A phenylalanine on a β-strand, with two prolines nearby, gave this site a nonpolar centre among otherwise largely acidic surroundings. The target was a CBS domain protein from Propionibacteriales, possibly a single domain of it, and the binder was a 118-residue nanobody. All structures and outcomes here were computed, and none was measured.

Target sequence: MTLVREVMTAGPIGLPEDATLTDAAREMRSKNVGALFTFSDTGVRGMVTDRDIVVRGLAEGADPDTTPVQDVASESLVTVQASSSTDEAARLMQEQGVRRLPVVDGDEVVGLVSLEDLAAR

Starting nanobody: QVQLQESGGGLVQAGGSLRLSCAASAAIFDHRPYGWYRQAPGKERAAAAAAFISDGQFAADSVKGRFTISRDNAKNTVYLQMNSLKPEDTAVYYCAAIGLRIGRSNYWGQGTQVTVSS

Co-folded model of the target and the binder:
């Protein structure tokens, strides 16, 4: 049984909620990730994906140099435990129609797991 | 017990520079993002710059090119280098260690005053 923590991208990679879509795209390129957490002055607030930027941002005519990333982010996060099996994570991704899940240990964010991470195992 | 200690604030002439430091206790902070936030009189607190675990940096548009955040993980210390300071940069600057519990508060320092005279 392979655990999510064994294949996940460790650490909450992200940006402040008022960073722009362009800032987010550059960070995704720099860190080779397809999703970022968003941070507020009250902690982790949500998550934004490259698909969110394209579909919710650019397709809606948003200016990527001025639009805050939080405008296209998701705040209602479905998470998976770091101690869960990779099979459970894959099942949850399929149920939710998502390719990435925040990984938590208890109620604390510890990383991100993608469908690609699961397939490589 | 989480403790964040800011230092390095003060009075500086416009065009000058300051370096702020934020020291954190060693046991808690080797795996979390840090940010510098500022609050000018009559304004809400807003992010100025952030350092992330993955060496990423963010700077708000009003300070891009002038402020640089860095972190020294061996010392659990985050720095804010502030160059070409303007009177508009006058604010209380707060160091924050980002709360990892979704929707739960950050850890905050007490703040350090930066005053930029014209």
């Amino acid at each position: 049984m392979t655990l999510v923590r064994e294949v996940m991208t460790a650490g909450p990679i992200g940006l402040p909620e008022d960073a722009t879509l362009t800032d987010a795209a550059r960070e995704m390129r720099s860190k080779n990730v397809g999703a970022l957490f968003t941070f507020s002055d009250t902690g982790v607030r949500g998550m934004v994906t490259d698909r969110d930027i394209v579909v919710r941002g650019l397709a809606e005519g948003a200016d990527p140099d001025t639009t805050p990333v939080q405008d296209v982010a998701s705040e209602s996060l479905v998470t998976v435990q770091a101690s869960s099996s990779t099979d459970e994570a894959a099942r949850l991704m399929q149920e939710q129609g998502v390719r990435r899940l925040p990984v938590v240990d208890g109620d604390e964010v510890v990383g991100l797991v993608s469908l690609e991470d699961l397939a490589a195992r | 017990q989480v403790q964040l200690q800011e230092s390095g604030g003060g009075l500086v002439q416009a065009g000058g520079s300051l370096r702020l430091s934020c020291a954190a206790s060693a046991a808690i902070f080797d795996h979390r993002p840090y940010g510098w936030y500022r609050q000018a009189p009559g304004k809400e607190r807003a992010a100025a710059a952030a350092a992330f675990i993955s060496d990423g940096q963010f700077a708000a548009d009003s300070v891009k090119g002038r402020f640089t955040i860095s972190r020294d993980n061996a010392k659990n210390t985050v720095y804010l280098q502030m160059n070409s300071l303007k009177p508009e940069d006058t604010a209380v600057y707060y160091c924050a260690a980002i709360g990892l519990r979704i929707g739960r508060s950050n850890y905050w320092g007490q703040g350090t005053q930066v005053t930029v005279s014209s």

Numbering runs sequentially along each chain and follows no antibody scheme. In the starting model, that phenylalanine, target Phe39, touched the binder's Pro33 in CDR1, Phe52 in CDR2 and Ile98 in CDR3. CDR2 also covered the target's Pro16, while CDR3 made backbone hydrogen bonds to its Val44 and Val109. Every edit was made in the binder and compared with the current lead, initially the starting nanobody.

## Design 1

Phe58→Trp + Leu100→Arg ranked far worse and was dropped. In CDR2, Phe58 had rested on the target's Leu15, Pro16, Ala19 and Asp23. In CDR3, Leu100 had lain against target Pro12 and Glu108. The edited binder could not be placed reliably, so there were no new contacts to show which larger side chain was responsible.

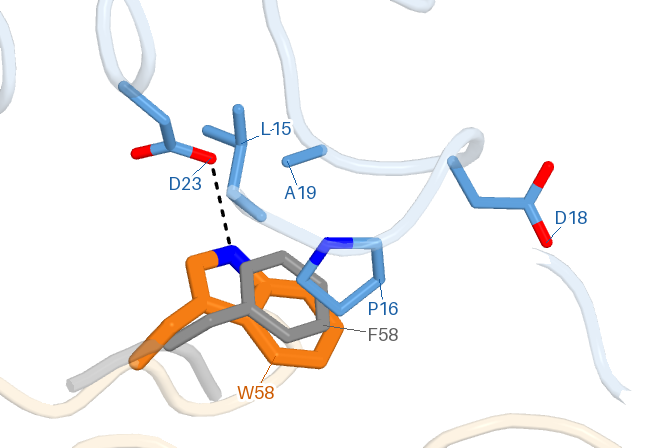
Phe58→Trp near target Leu15, Pro16 and Asp23, with the old side chain in gray, the new one in orange and target residues in blue. In every panel, a dashed line is a polar contact in that particular model; the text follows the consensus of the predictions, so the two can differ.

## Design 2

With Gly99→Ser + Ile102→Tyr + Asn106→Asp, all in CDR3, computed binding went down sharply. Gly99 had bonded to the backbone of target Val44, Ile102 had touched Val109, and Asn106 had hydrogen-bonded to the backbone of Ser40, Asp41 and Gly43. No dependable complex emerged. Aspartate lacks asparagine's hydrogen-bond donor, a plausible cost, but the three edits could not be separated. None was kept.

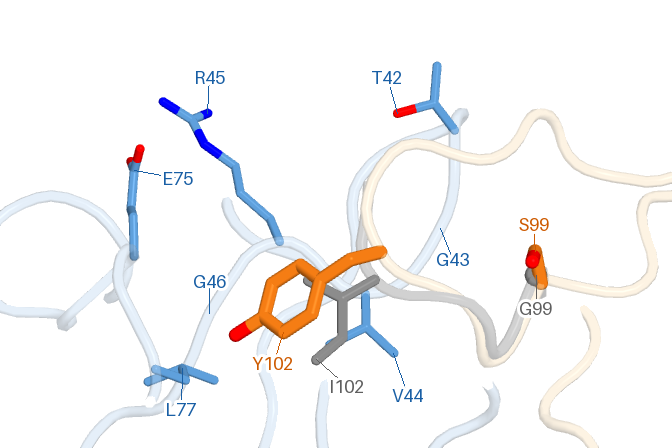
Ile102→Tyr and Gly99→Ser beside target Gly43, Val44 and Leu77.

## Design 3

Phe52→Tyr + Ile53→Val + Arg104→Ser left the ranking about level, and the current lead stayed. In CDR2, Tyr52 covered the same target residues as phenylalanine had (Gly14, Leu15, Pro16 and Phe39), while the shorter Val53 lost hold of target Pro12. Position 104 in CDR3 only grazed the target with either side chain.

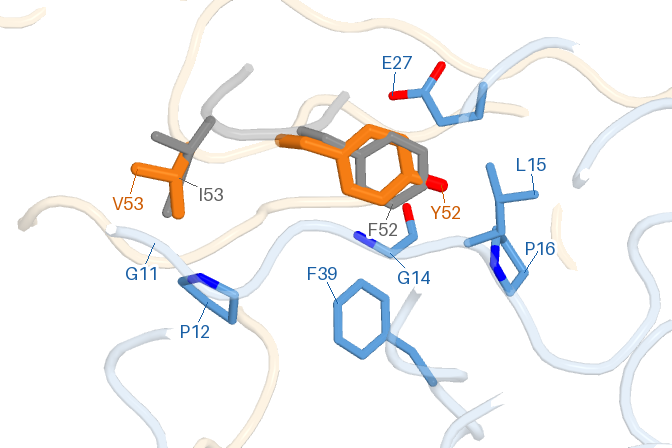
Phe52→Tyr and Ile53→Val with target Pro12, Pro16 and Phe39.

## Design 4

Asp55→Glu + Arg101→Ser + Arg104→Lys ranked about the same and was not adopted. Arg101 in CDR3 had formed a salt bridge with target Asp107 and leaned on Glu108. Serine kept a hydrogen bond to Asp107, which suggested that the salt bridge was replaceable. Positions 55 and 104 remained at the fringe of the interface.

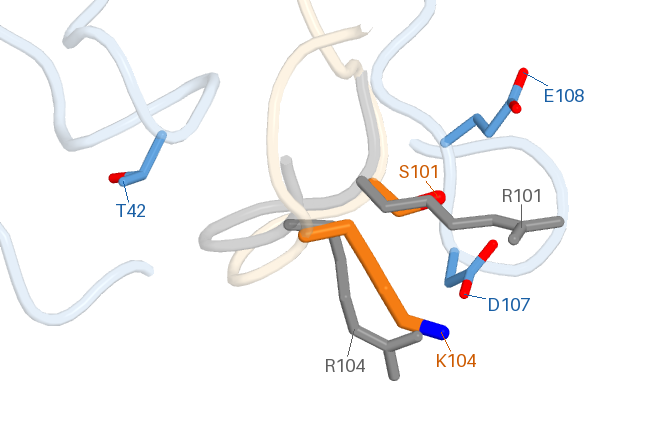
Arg101→Ser and Arg104→Lys near target Thr42, Asp107 and Glu108.

## Design 5

Phe58→Trp alone made little difference to computed binding and was set aside. Tryptophan kept the old ring's contacts and added a hydrogen bond to target Asp23, as its ring NH allows. The binder's Phe52 meanwhile came off target Pro16, perhaps offsetting the gain. Trp58 by itself therefore did not account for design 1.

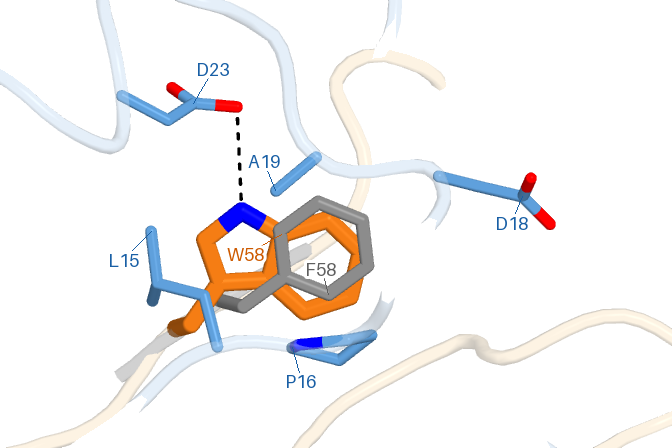
Phe58→Trp against target Pro16, Ala19 and Asp23.

## Design 6

Pro33→Asp + Gly56→Tyr + Leu100→Arg was a much poorer predicted binder, with no trustworthy placement on the target, and was discarded. Pro33 and Leu100 had both touched target Pro12, whereas Gly56 in CDR2 had merely brushed Glu27 and Lys31. Putting two charges at a nonpolar patch may have been costly, though the bulk of Tyr56 could also have mattered.

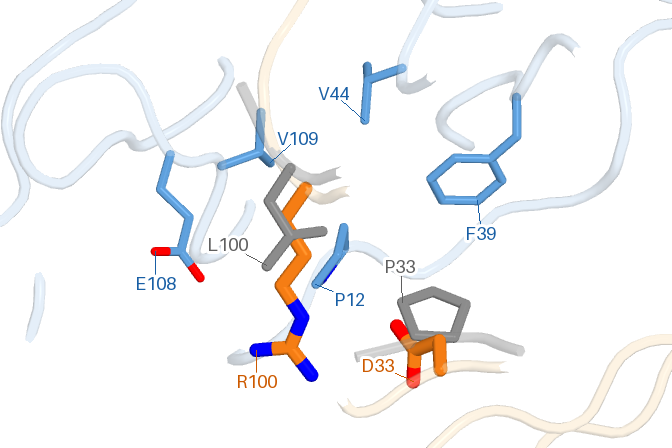
Leu100→Arg and Pro33→Asp around target Pro12, Phe39 and Glu108.

## Design 7

Phe52→Met ranked better and became the current lead. The phenyl ring had spanned target Gly14, Leu15, Pro16 and Phe39, yet methionine held no consistent contact, and the binder's Asn106 also left target Thr42. These losses did not explain the gain. Possibly a slimmer, more flexible side chain let the rest of CDR2 settle differently.

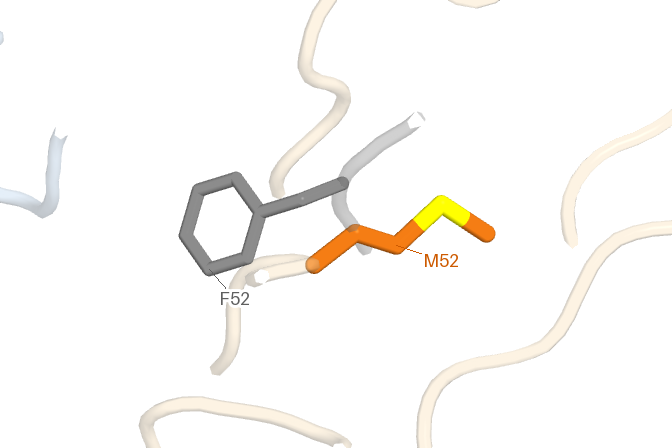
Phe52→Met, with the old binder laid onto the new pose and no target residue close enough to be drawn.

## Design 8

Computed binding went up with Gly56→Ser + Phe58→Trp, and both edits were carried forward. Gly56 had made no lasting contact, but serine hydrogen-bonded to Glu27 and Lys31 on the target's helix, a job suited to a hydroxyl that can both donate and accept. Trp58 kept target Pro16 and Ala19 and exchanged Asp18 for Asp23, again with a hydrogen bond. Tryptophan had been neutral in design 5, but that binder still had Phe52, so the credit could not go to serine alone.

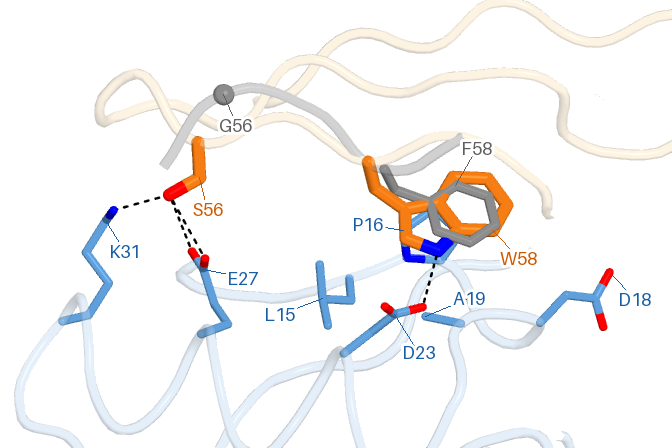
Phe58→Trp and Gly56→Ser with target Pro16, Asp23, Glu27 and Lys31.

## Design 9

Ser54→Arg gave a better predicted binder and took over as the current lead. Serine at this CDR2 position had touched only target Lys31. Arginine kept that contact and reached the backbone of target Ala10 with a hydrogen bond, while the binder's Ile53 gained target Ile13. Length and hydrogen-bond donors seemed to be what counted, since no salt bridge appeared.

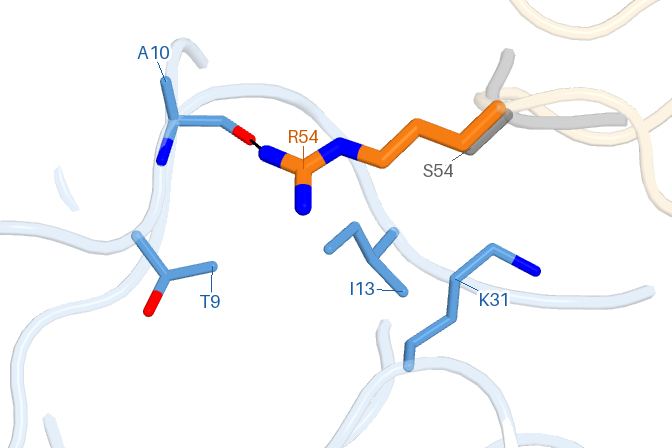
Ser54→Arg among target Thr9, Ala10, Ile13 and Lys31.

## Design 10

Ile28→Asp + Gly99→Gln + Ile102→Leu ranked higher, and all three edits entered the current lead. Leu102 retained isoleucine's contact with target Val109 and its backbone bond to Asp107, and it also reached Val44. Gln99 preserved the backbone bond to target Val44. Asp28 in CDR1 brought a like charge near target Glu108, and the binder's framework Trp108 lost a hydrogen bond to target Asp41. Leucine's fit between two valines was the most apparent benefit, but it was not tested alone.

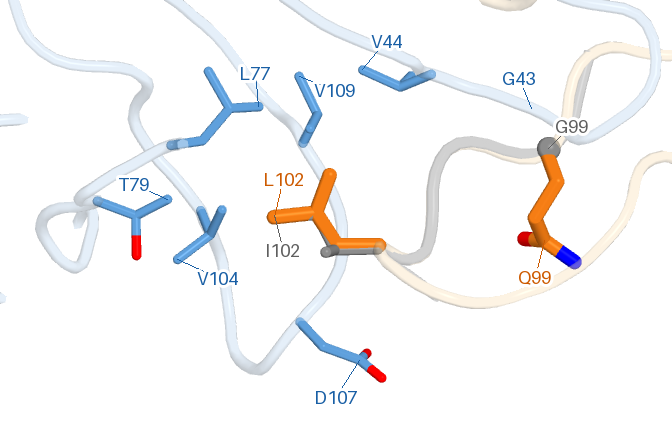
Ile102→Leu and Gly99→Gln near target Val44, Asp107 and Val109.

## Design 11

The ranking hardly moved with Ile98→Tyr + Arg101→Asp + Ser105→Asn, so these CDR3 edits were left behind. Tyr98 sat on target Phe39 as isoleucine had, and position 105 stayed peripheral. Asp101 gave up the salt bridge to target Asp107 and approached the like-charged Glu108. The binder's Gln99 lost its backbone bond, while Met52 gained target Pro16 and Phe39, perhaps in compensation. Once more, the charge at position 101 appeared dispensable.

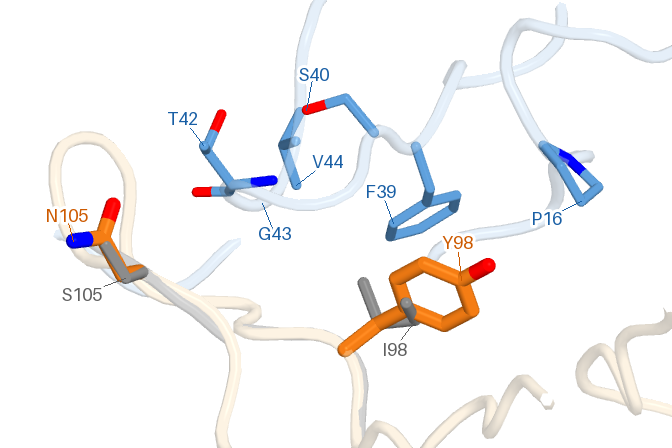
Ile98→Tyr and Ser105→Asn beside target Phe39, Thr42 and Val44.

## Design 12

Pro33→Ala ranked lower and was rejected. Proline had nestled against target Pro12 and Phe39, and alanine held on to neither. Contacts along CDR2 shifted too, with the binder's Ile53 moving onto target Phe39. The proline ring probably supplied both a close nonpolar fit and a restraint on the CDR1 backbone.

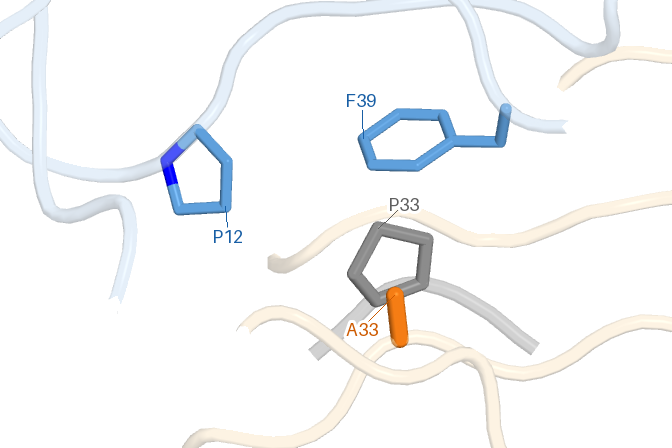
Pro33→Ala facing target Pro12 and Phe39.

## Design 13

Pro33→Ala + Ser105→Lys sent computed binding far down, and neither edit was retained. Ala33 again lost target Pro12 and Phe39, and the binder's Asp61 came close to the like-charged target Asp23. The drop exceeded that of alanine alone, implying an added cost from lysine. Its own contacts gave no reason, since Lys105, like serine, only skimmed target Thr42.

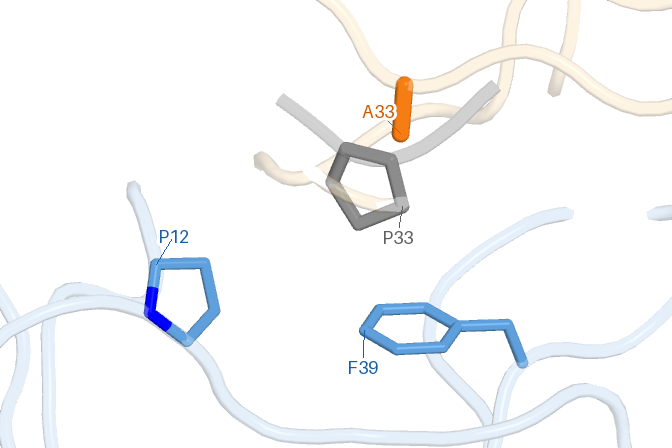
Pro33→Ala with target Pro12 and Phe39.

## Design 14

Met52→Tyr + Leu102→Trp ranked far below the current lead, which stood. Methionine had by then come to rest on target Leu15, and tyrosine spread over Gly14, Pro16 and Phe39 as well. Trp102 kept both target valines and added Leu77, but lost the backbone bond to Asp107. Either ring might have crowded its site, and the wider contact brought no predicted benefit.

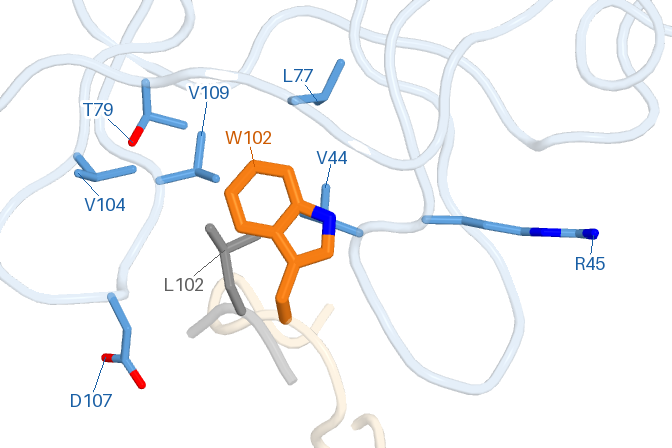
Leu102→Trp near target Val44, Leu77, Asp107 and Val109.

## Design 15

Leu100→Arg on its own was a poorer predicted binder and was not kept. Arginine preserved leucine's contact with target Pro12 and its backbone bond to Val109, and even added a salt bridge to Glu108. That pairing may not have repaid the cost of placing a charge beside nonpolar Pro12. The binder's Asp61 also drew near target Asp23. The outcome made Arg100 a likely contributor in designs 1 and 6.

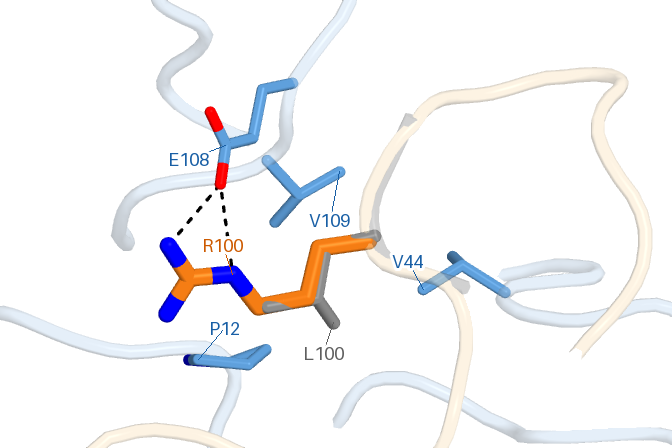
Leu100→Arg with target Pro12, Glu108 and Val109.

## Design 16

Computed binding went down with Arg54→Ser + Leu102→Phe + Arg104→Gln, leaving the current lead in place. Ser54 lost the hydrogen bond to target Ala10, undoing the edit of design 9. Phe102 kept leucine's contacts and extended to target Leu77 and Thr79, while Gln104 stayed marginal. The binder's Pro33 also slipped off target Phe39. Losing Arg54 was a reasonable suspect, although the phenyl ring could have shared the blame.

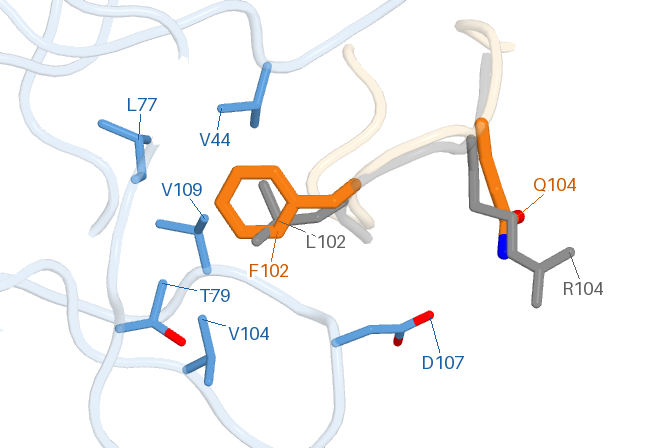
Leu102→Phe and Arg104→Gln near target Val44, Leu77, Thr79 and Val109.

## Design 17

Pro33→Phe ranked much worse and was discarded. The new ring kept target Phe39 but left Pro12 for Gly14, Leu15 and Pro16, and the binder's Gln99 lost its backbone bond to target Val44. Together with the alanine result, this suggested that the position needed proline's particular shape, which neither a smaller nor a larger nonpolar group reproduced.

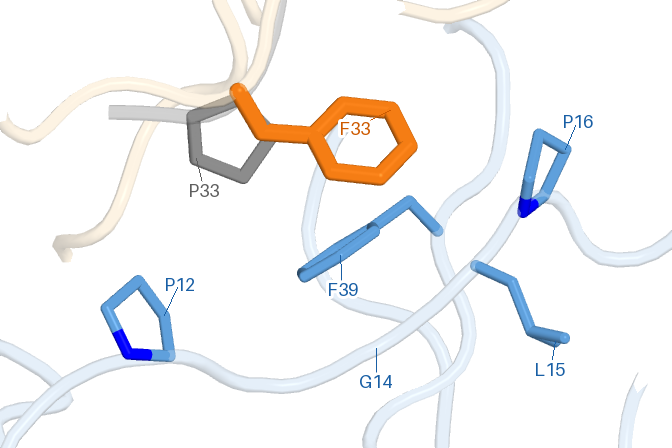
Pro33→Phe among target Pro12, Leu15, Pro16 and Phe39.

## Design 18

Ala50→Val left computed binding essentially unchanged and was not adopted. Both side chains at this CDR2 position touched target Pro16. The binder's Met52 picked up target Glu27 and its Trp58 picked up Asp18, so there seemed to be room for valine but little to gain from it.

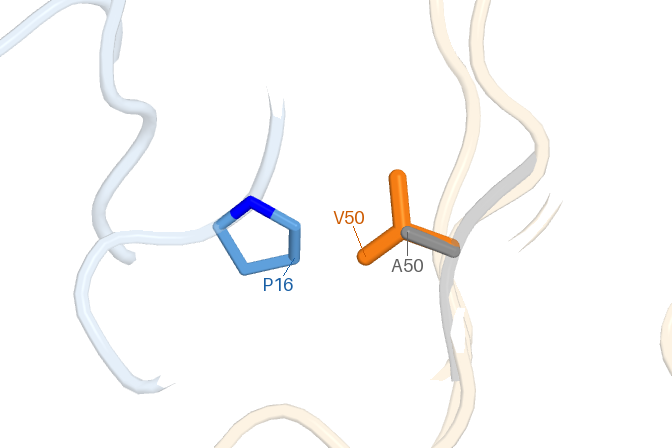
Ala50→Val against target Pro16.

## What the predictions favored

Design 10 was the best overall, ranking far above the starting nanobody with a confidently modelled interface. It carried Ile28→Asp + Phe52→Met + Ser54→Arg + Gly56→Ser + Phe58→Trp + Gly99→Gln + Ile102→Leu.

Final nanobody: QVQLQESGGGLVQAGGSLRLSCAASAADFDHRPYGWYRQAPGKERAAAAAAMIRDSQWAADSVKGRFTISRDNAKNTVYLQMNSLKPEDTAVYYCAAIQLRLGRSNYWGQGTQVTVSS

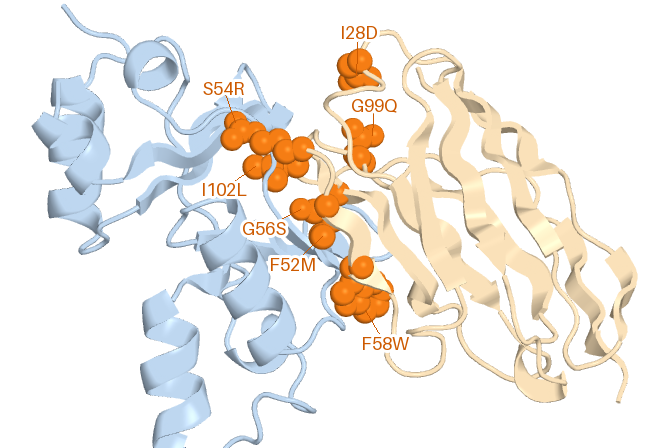
The whole final complex, with the target in pale blue, the binder in pale orange and side chains that differ from the start as orange spheres.

At the target's nonpolar centre, the predictions favored a close fit over bulk: proline at binder position 33 against Pro12 and Phe39, leucine at 100 beside Pro12, and flexible methionine at 52. Isoleucine or tyrosine served at 98, and alanine or valine at 50.

Around that centre, they favored hydrogen-bonding side chains in CDR2. Arg54 reached the backbone of target Ala10, and Ser56 and Trp58, which gained as a pair, engaged Glu27, Lys31 and Asp23 on the target's helix. In CDR3, the best model kept backbone bonds from positions 99, 100 and 102 to target Val44, Val109 and Asp107, with Leu102 between the valines and Asn106 bonded to the target's Ser40–Gly43 turn.

The predictions argued against replacing the binder's Pro33 or putting arginine at 100. They also cautioned against aromatic rings at 102, though these were only tried alongside other edits. Salt bridges to the target's Asp107 and Glu108 showed no predicted advantage, and extra contact alone was a poor guide to rank.